Designing a minibinder for Cmr5

The target is the CRISPR type III-B/RAMP module-associated protein Cmr5, from Clostridiaceae.

Target sequence: MPNNAQIIEKVNELIELCNKNGYWQRRNKVGSSNIRGVASAIQNAECFKEVELYIKYKEAKRNGWDERIGTVTFANKILNHLNYLTNNIQEEKEKLQIASKYFGYLYWAVYTYNKD

Starting binder sequence: MKKRHSFAEGIRSMYRFAELEARYAAEPGSVTEADVEEFIREFREILPPELTPAAIRRMFGLES

Predicted structure:
Amino acid sequence: MPNNAQIIEKVNELIELCNKNGYWQRRNKVGSSNIRGVASAIQNAECFKEVELYIKYKEAKRNGWDERIGTVTFANKILNHLNYLTNNIQEEKEKLQIASKYFGYLYWAVYTYNKD
Amino acid sequence: MKKRHSFAEGIRSMYRFAELEARYAAEPGSVTEADVEEFIREFREILPPELTPAAIRRMFGLES
Repeated sequence: MPNNAQIIEKVNELIELCNKNGYWQRRNKVGSSNIRGVASAIQNAECFKEVELYIKYKEAKRNGWDERIGTVTFANKILNHLNYLTNNIQEEKEKLQIASKYFGYLYWAVYTYNKD
Repeated sequence: MKKRHSFAEGIRSMYRFAELEARYAAEPGSVTEADVEEFIREFREILPPELTPAAIRRMFGLES
């Protein structure tokens, strides 16, 4: 089970990649309320595959989830982080906890940035 | 006068919070009311609305 600092590190990697690619200045960037919606959906998920499918669904609907940040999309970078953080985890409940924490920290970061 | 908040400040607050959580998990008595109040005072303006001072205090065993 990764500790919280390891999860925060991956969220920061996403933020830095987004910063480097001008993502937060785009009109269609993913906002904090959209992220909170994903975090809420994860709380109702029964397995990690549901989380992956939901993120792919968000990417298919576009709305900033499909925007490229270098060589990957915003959604795909998140999926890469979640798979990295969960690759040695067997229990679905633990994987869902990791995903929930990742999106919680991401929400915190984006909320902070959009404040004032 | 500085009025903006940055991603860096947000990330720093998350690391500080995680450090307090890790201390509490290892030894609950190691996180004092002063530690929690200092965290709240420093980062109140950038905490998401779900992390109220009361919720934070409860997480660290300071309110029943």

All structures and binding changes described here are computed predictions, not measurements.

1. What does F7I+Y15K, in the binder's first helix, do to the starting design? Predicted binding is greatly reduced. In the parent, Phe7 rests against target Ile15, Trp24, Ala109, Val110 and Tyr113, while binder Tyr15 covers target Ala5 and Ile8. The variant has no reliable bound position. Both mutations remove an aromatic ring from a largely nonpolar surface, so either could be responsible. The starting design remains the parent.

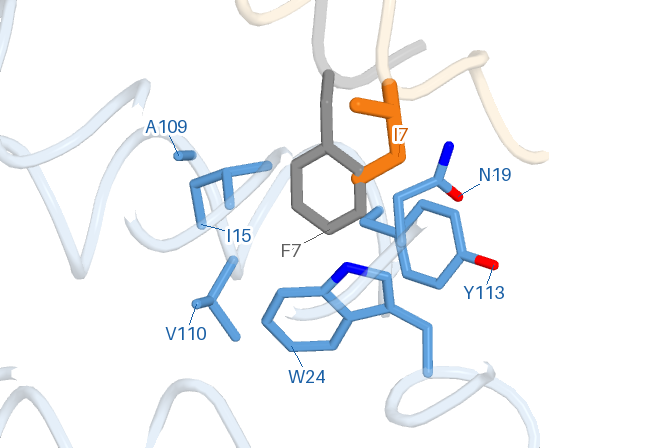
F7I beside target Ile15, Trp24, Ala109, Val110 and Tyr113, with the old side chain gray, the new one orange and target residues blue. In every panel, a dashed line is a polar contact in that particular model; the discussion ignores those that don't recur across predictions.

2. What about F7L alone? Again predicted binding is sharply reduced, and the parent stays. The contacts of binder Phe7 give way to an uncertain placement of the whole binder. Leucine is hydrophobic too, so the target's pocket probably needs the size and flat shape of the ring.

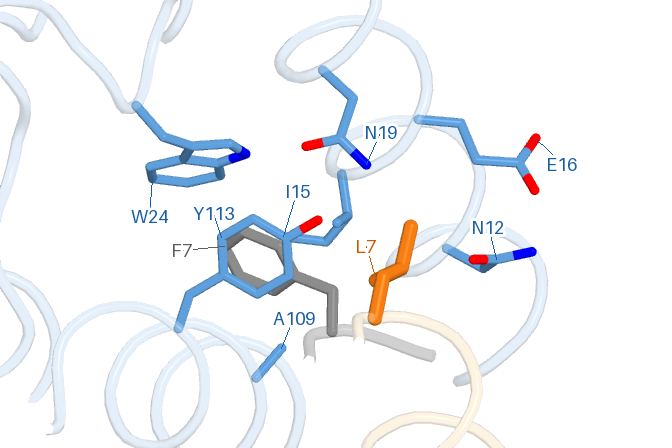
F7L among target Ile15, Trp24, Ala109 and Tyr113.

3. How does F39L, in the binder's second helix, fare? Predicted binding is reduced, and the mutation is dropped. Binder Phe39 lies against target Trp108, whereas Leu39 makes no lasting contact with the target. The shorter side chain probably cannot reach the tryptophan.

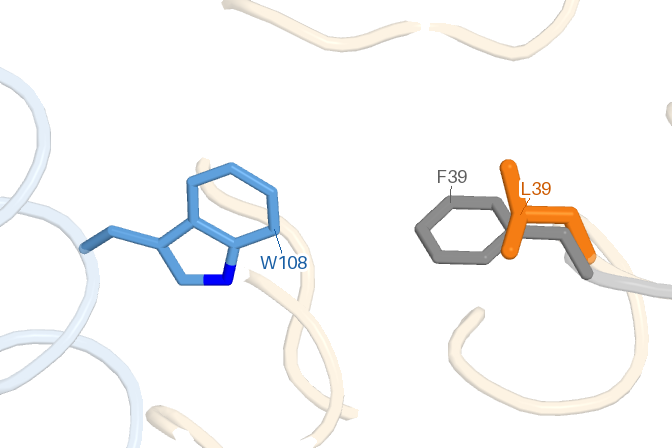
F39L near target Trp108.

4. And F39M, at the same position? This time predicted binding is reduced by a wide margin, so Phe39 stays. In place of the contact with target Trp108, there is no dependable docking at all. Methionine is longer and more flexible than leucine, yet neither replaces phenylalanine, suggesting that the rigid ring matters, whether for meeting the tryptophan or for bracing the binder's own fold.

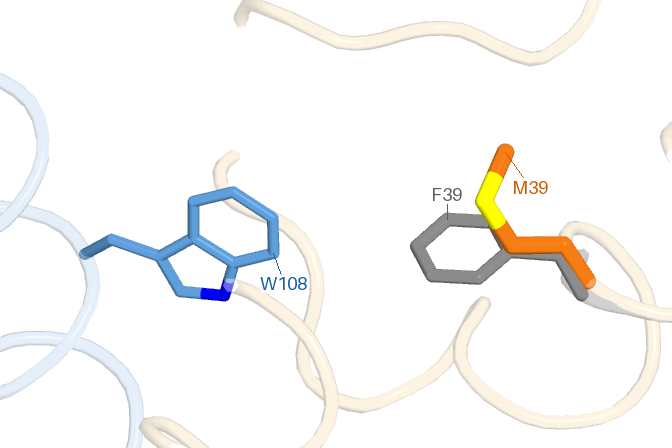
F39M near target Trp108.

5. What follows from R4K+P49V, which changes two binder loop positions? Predicted binding is improved, and this variant becomes the parent. Binder Arg4 had no persistent partner, while Lys4 brushes target Lys115 and Asp116. Binder Pro49 sat against target Tyr111, while Val49 only grazes that residue, Arg36 and Tyr107. Lysine may find some attraction to the aspartate, but such faint contacts explain little, and neither mutation can be credited separately.

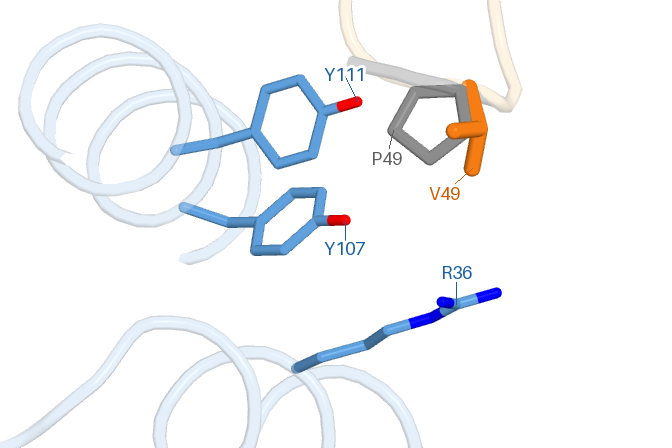
P49V with target Arg36, Tyr107 and Tyr111.

6. What is the effect of K3R, near the binder's N-terminus? Predicted binding is reduced, so Lys3 is retained. The lysine leans on target Tyr113. Arginine keeps both that contact and the positive charge, and adds a hydrogen bond to the tyrosine's backbone. The contacts do not account for the loss, which shows that an extra hydrogen bond need not help.

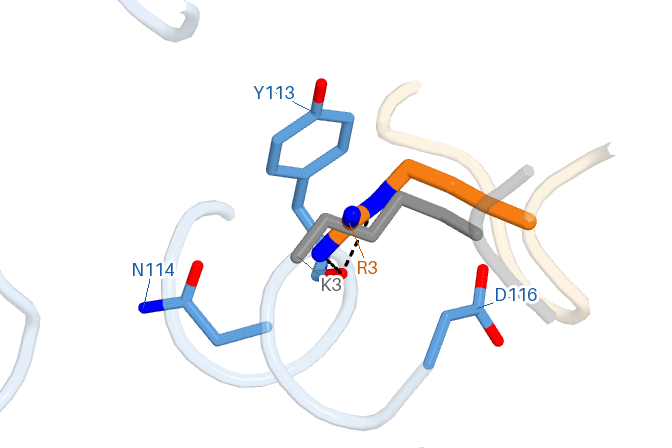
K3R beside target Tyr113, Asn114 and Asp116.

7. How does the design respond to S13A, in the first helix? The mutation improves predicted binding and is carried forward. Binder Ser13 both touched target Trp108 and formed a hydrogen bond with it, and Ala13 keeps only the packing. Alanine favors helices and has no hydroxyl to strip of water, which may outweigh the lost bond beside a large aromatic ring.

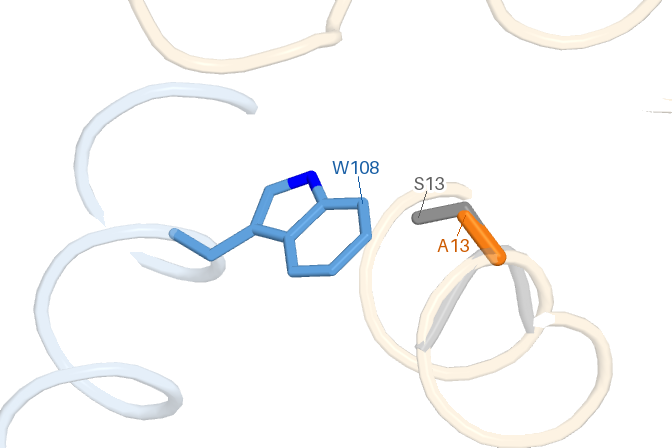
S13A against target Trp108.

8. Where does K4R+S6D+L51Q, all in binder loops, lead? Predicted binding is heavily reduced, and the parent is kept. There, binder Lys4 lightly touches target Lys115 and Asp116, binder Ser6 skims target Thr112, and binder Leu51 nestles against target Trp108. The variant cannot be placed with confidence. A polar glutamine beside the tryptophan is a plausible cause, but the new negative charge at position 6 and the return to Arg4 may also contribute.

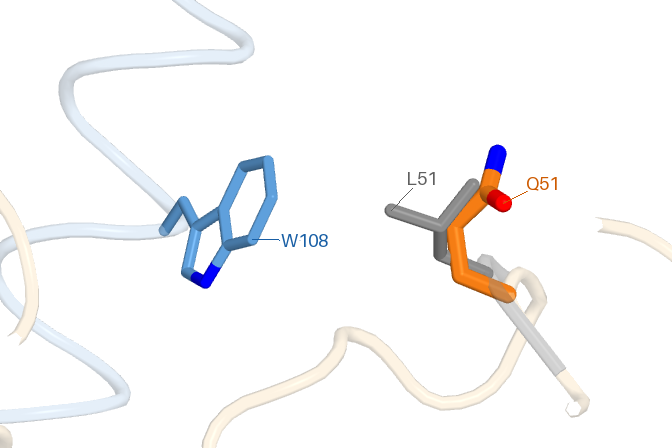
L51Q near target Trp108, with the variant overlaid on the earlier design's pose.

9. What happens with K3R+M14A, pairing a loop mutation with one in the first helix? The pair leaves predicted binding much reduced and is discarded. Binder Lys3 had contacted target Tyr113, and binder Met14 had spanned target Ile8, Tyr105, Trp108 and Ala109. No convincing complex emerges for the variant. K3R was already unfavorable on an earlier parent, so this result cannot establish what shortening the methionine does by itself.

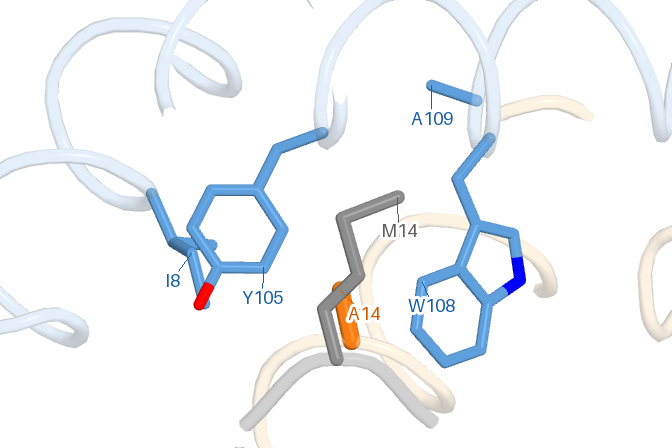
M14A with target Ile8, Tyr105, Trp108 and Ala109.

10. What comes of K3W+K4N+V49F, again in the binder's loops? Predicted binding is strongly reduced, and none of the three is kept. The parent's Lys3 meets target Tyr113, its Lys4 just reaches target Lys115 and Asp116, and its Val49 grazes target Tyr111. The variant's position on the target is unresolved. Two bulky rings may crowd the edges of the site, and two positive charges are lost, but these effects cannot be separated.

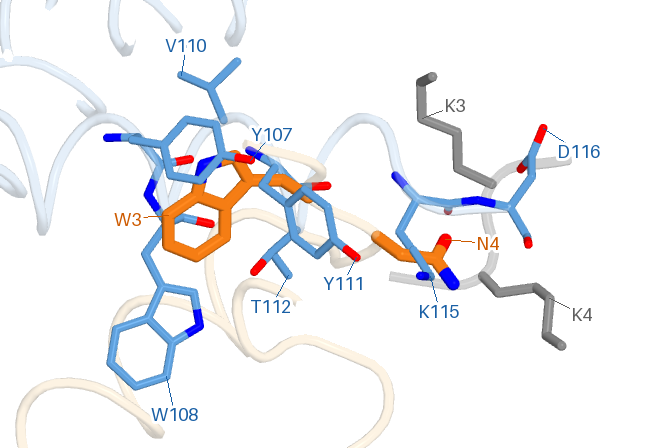
K3W+K4N near target Tyr111, Thr112, Lys115 and Asp116, with the variant overlaid on the earlier design's pose.

11. How does Y15E+E45K, in the first helix and a later loop, compare with the parent? Predicted binding is greatly reduced, and the parent stands. Binder Tyr15 covered target Ala5 and Ile8, but Glu15 scarcely reaches Ile8. Binder residue 45 only brushes target Lys115 before and after, although it now carries the same charge as that lysine. New contacts from binder Lys4 to target Asp116 and binder Phe39 to target Trp108 do not compensate. Uncovering the nonpolar patch is a likely cost, though charge repulsion could add to it.

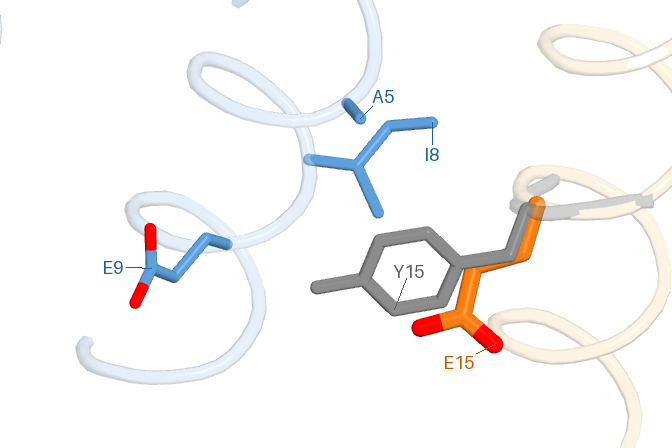
Y15E beside target Ala5, Ile8 and Glu9.

12. What does M14A do on its own? Predicted binding is essentially unchanged, so the parent keeps Met14. Binder Ala14 still meets target Ile8, Tyr105 and Trp108, losing only Ala109. Binder Ile11 gains target Ala109 and Ile15, binder Phe39 touches target Trp108, and the hydrogen bond from binder Glu21 to target Asn4 disappears. Neighbors seem to make up for the smaller side chain. The loss in variant 9 therefore probably involved K3R, alone or in combination.

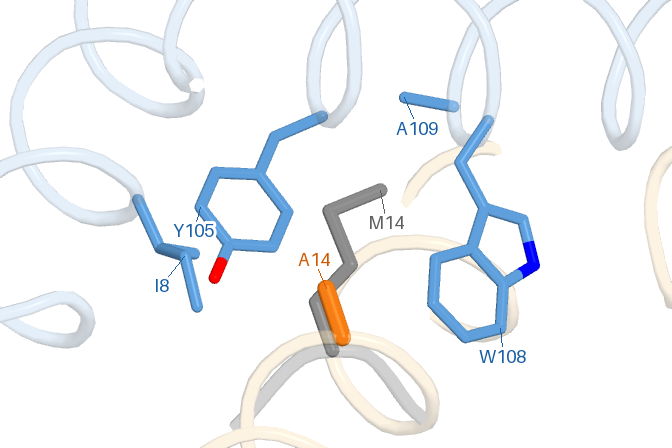
M14A amid target Ile8, Tyr105, Trp108 and Ala109.

13. What is the result of I11N+M14W+E50D, which alters the first helix and a loop? Predicted binding is reduced drastically, and the parent is unaltered. Binder Ile11 had rested on target Ile8 and Asn12, binder Met14 had filled the space by target Tyr105 and Trp108, and binder Glu50 had formed a salt bridge with target Arg36. The variant settles into no trustworthy arrangement. Asparagine removes nonpolar surface, tryptophan may be too large, and aspartate shortens the reach to the arginine. Any of these could matter.

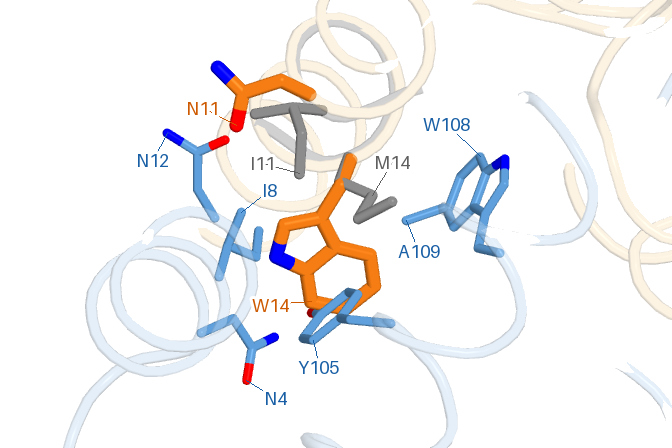
M14W+I11N near target Ile8, Asn12, Tyr105 and Trp108, with the variant overlaid on the earlier design's pose.

14. What about M14A+F17L+V49P, which shrinks two first-helix residues and restores the loop proline? Predicted binding is improved, making this the new parent. Binder Ala14 retains target Ile8, Tyr105 and Trp108, and binder Leu17 takes over the phenylalanine's contact with Trp108. Binder Pro49 sits against target Tyr111, which valine only grazed. Binder Ile11, Phe39 and Pro48 gain contacts with target Ile15, Trp108 and Tyr111, respectively. Smaller side chains may let the helix settle closer while proline stiffens the loop. M14A alone was neutral, so the gain probably needs at least one of the other two mutations.

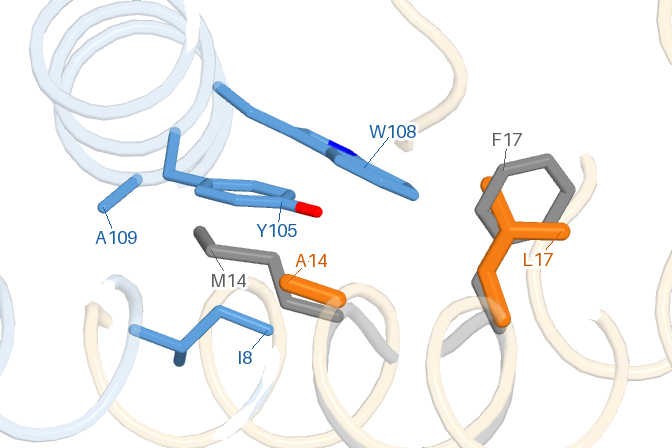
M14A+F17L with target Ile8, Tyr105, Trp108 and Ala109.

15. How does I11Q, in the first helix, turn out? Predicted binding is markedly reduced, by a large margin, and Ile11 stays. The binder's isoleucine touches target Ile8, Asn12, Ile15 and Ala109. Glutamine keeps only Asn12, forming a hydrogen bond to it, and binder Tyr15 bonds to that asparagine as well. These polar links apparently cannot replace the hydrophobic packing, an interpretation that also fits the earlier variant containing I11N.

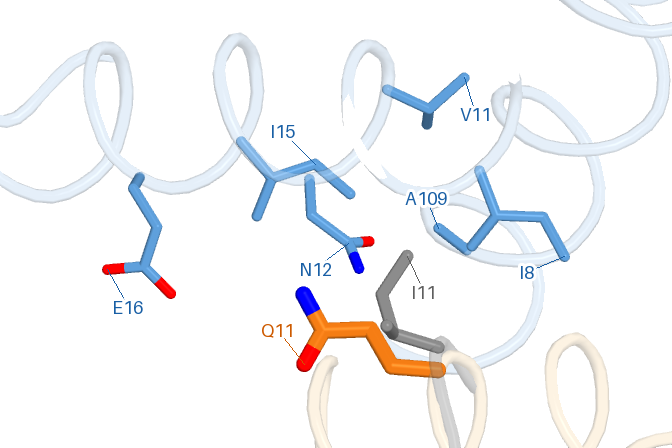
I11Q among target Ile8, Asn12, Ile15 and Ala109.

16. What does H5Y do in the binder's N-terminal loop? It leaves predicted binding severely reduced and is not adopted. Binder His5 and Tyr5 both lie against target Thr112 and Lys115, so the contacts offer no explanation. The larger ring might fit less comfortably, but that is conjecture.

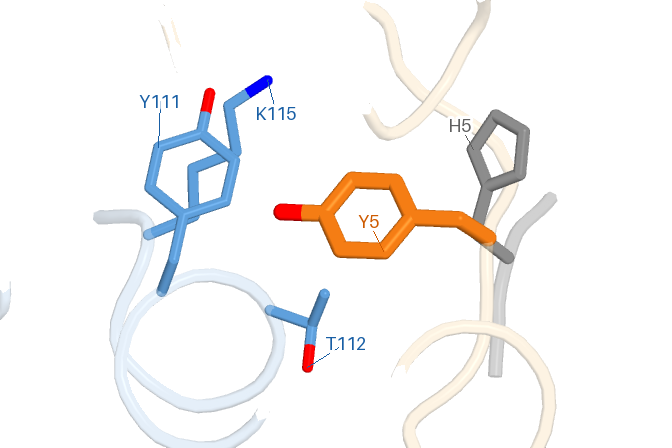
H5Y near target Tyr111, Thr112 and Lys115, with the old binder overlaid on the new pose.

The best design is variant 14, which differs from the start by R4K+S13A+M14A+F17L. Its predicted binding is greatly improved over the starting design, and its interface is modelled with confidence.

Final binder sequence: MKKKHSFAEGIRAAYRLAELEARYAAEPGSVTEADVEEFIREFREILPPELTPAAIRRMFGLES

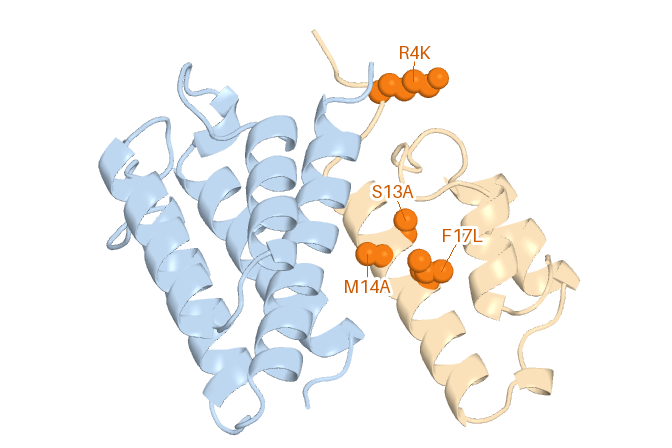
The final complex, with the target pale blue, the binder pale orange and side chains that differ from the start as orange spheres.

For this target, the predictions favor a mostly hydrophobic binder face. Binder position 7 suits phenylalanine, filling the pocket around target Ile15, Trp24 and Tyr113, and position 11 suits a nonpolar residue such as isoleucine beside target Ile8 and Ile15. Around target Trp108, they favor alanine at binder position 13 and phenylalanine at 39. Ala14, Leu17 and Leu51 complete that cluster in the best design, though none is shown to help individually.

At the edges, the best design keeps Tyr15 over target Ala5 and Ile8, Pro48 and Pro49 against target Tyr111, a hydrogen bond from Glu21 to target Asn4, and a salt bridge from Glu50 to target Arg36. The predictions argue against replacing binder Phe7 or Phe39 with aliphatic residues, enlarging binder Lys3 or His5, and trading nonpolar packing for hydrogen bonds. Charged residues at binder position 15 and glutamine at 51 also look unfavorable, but appeared only alongside other mutations.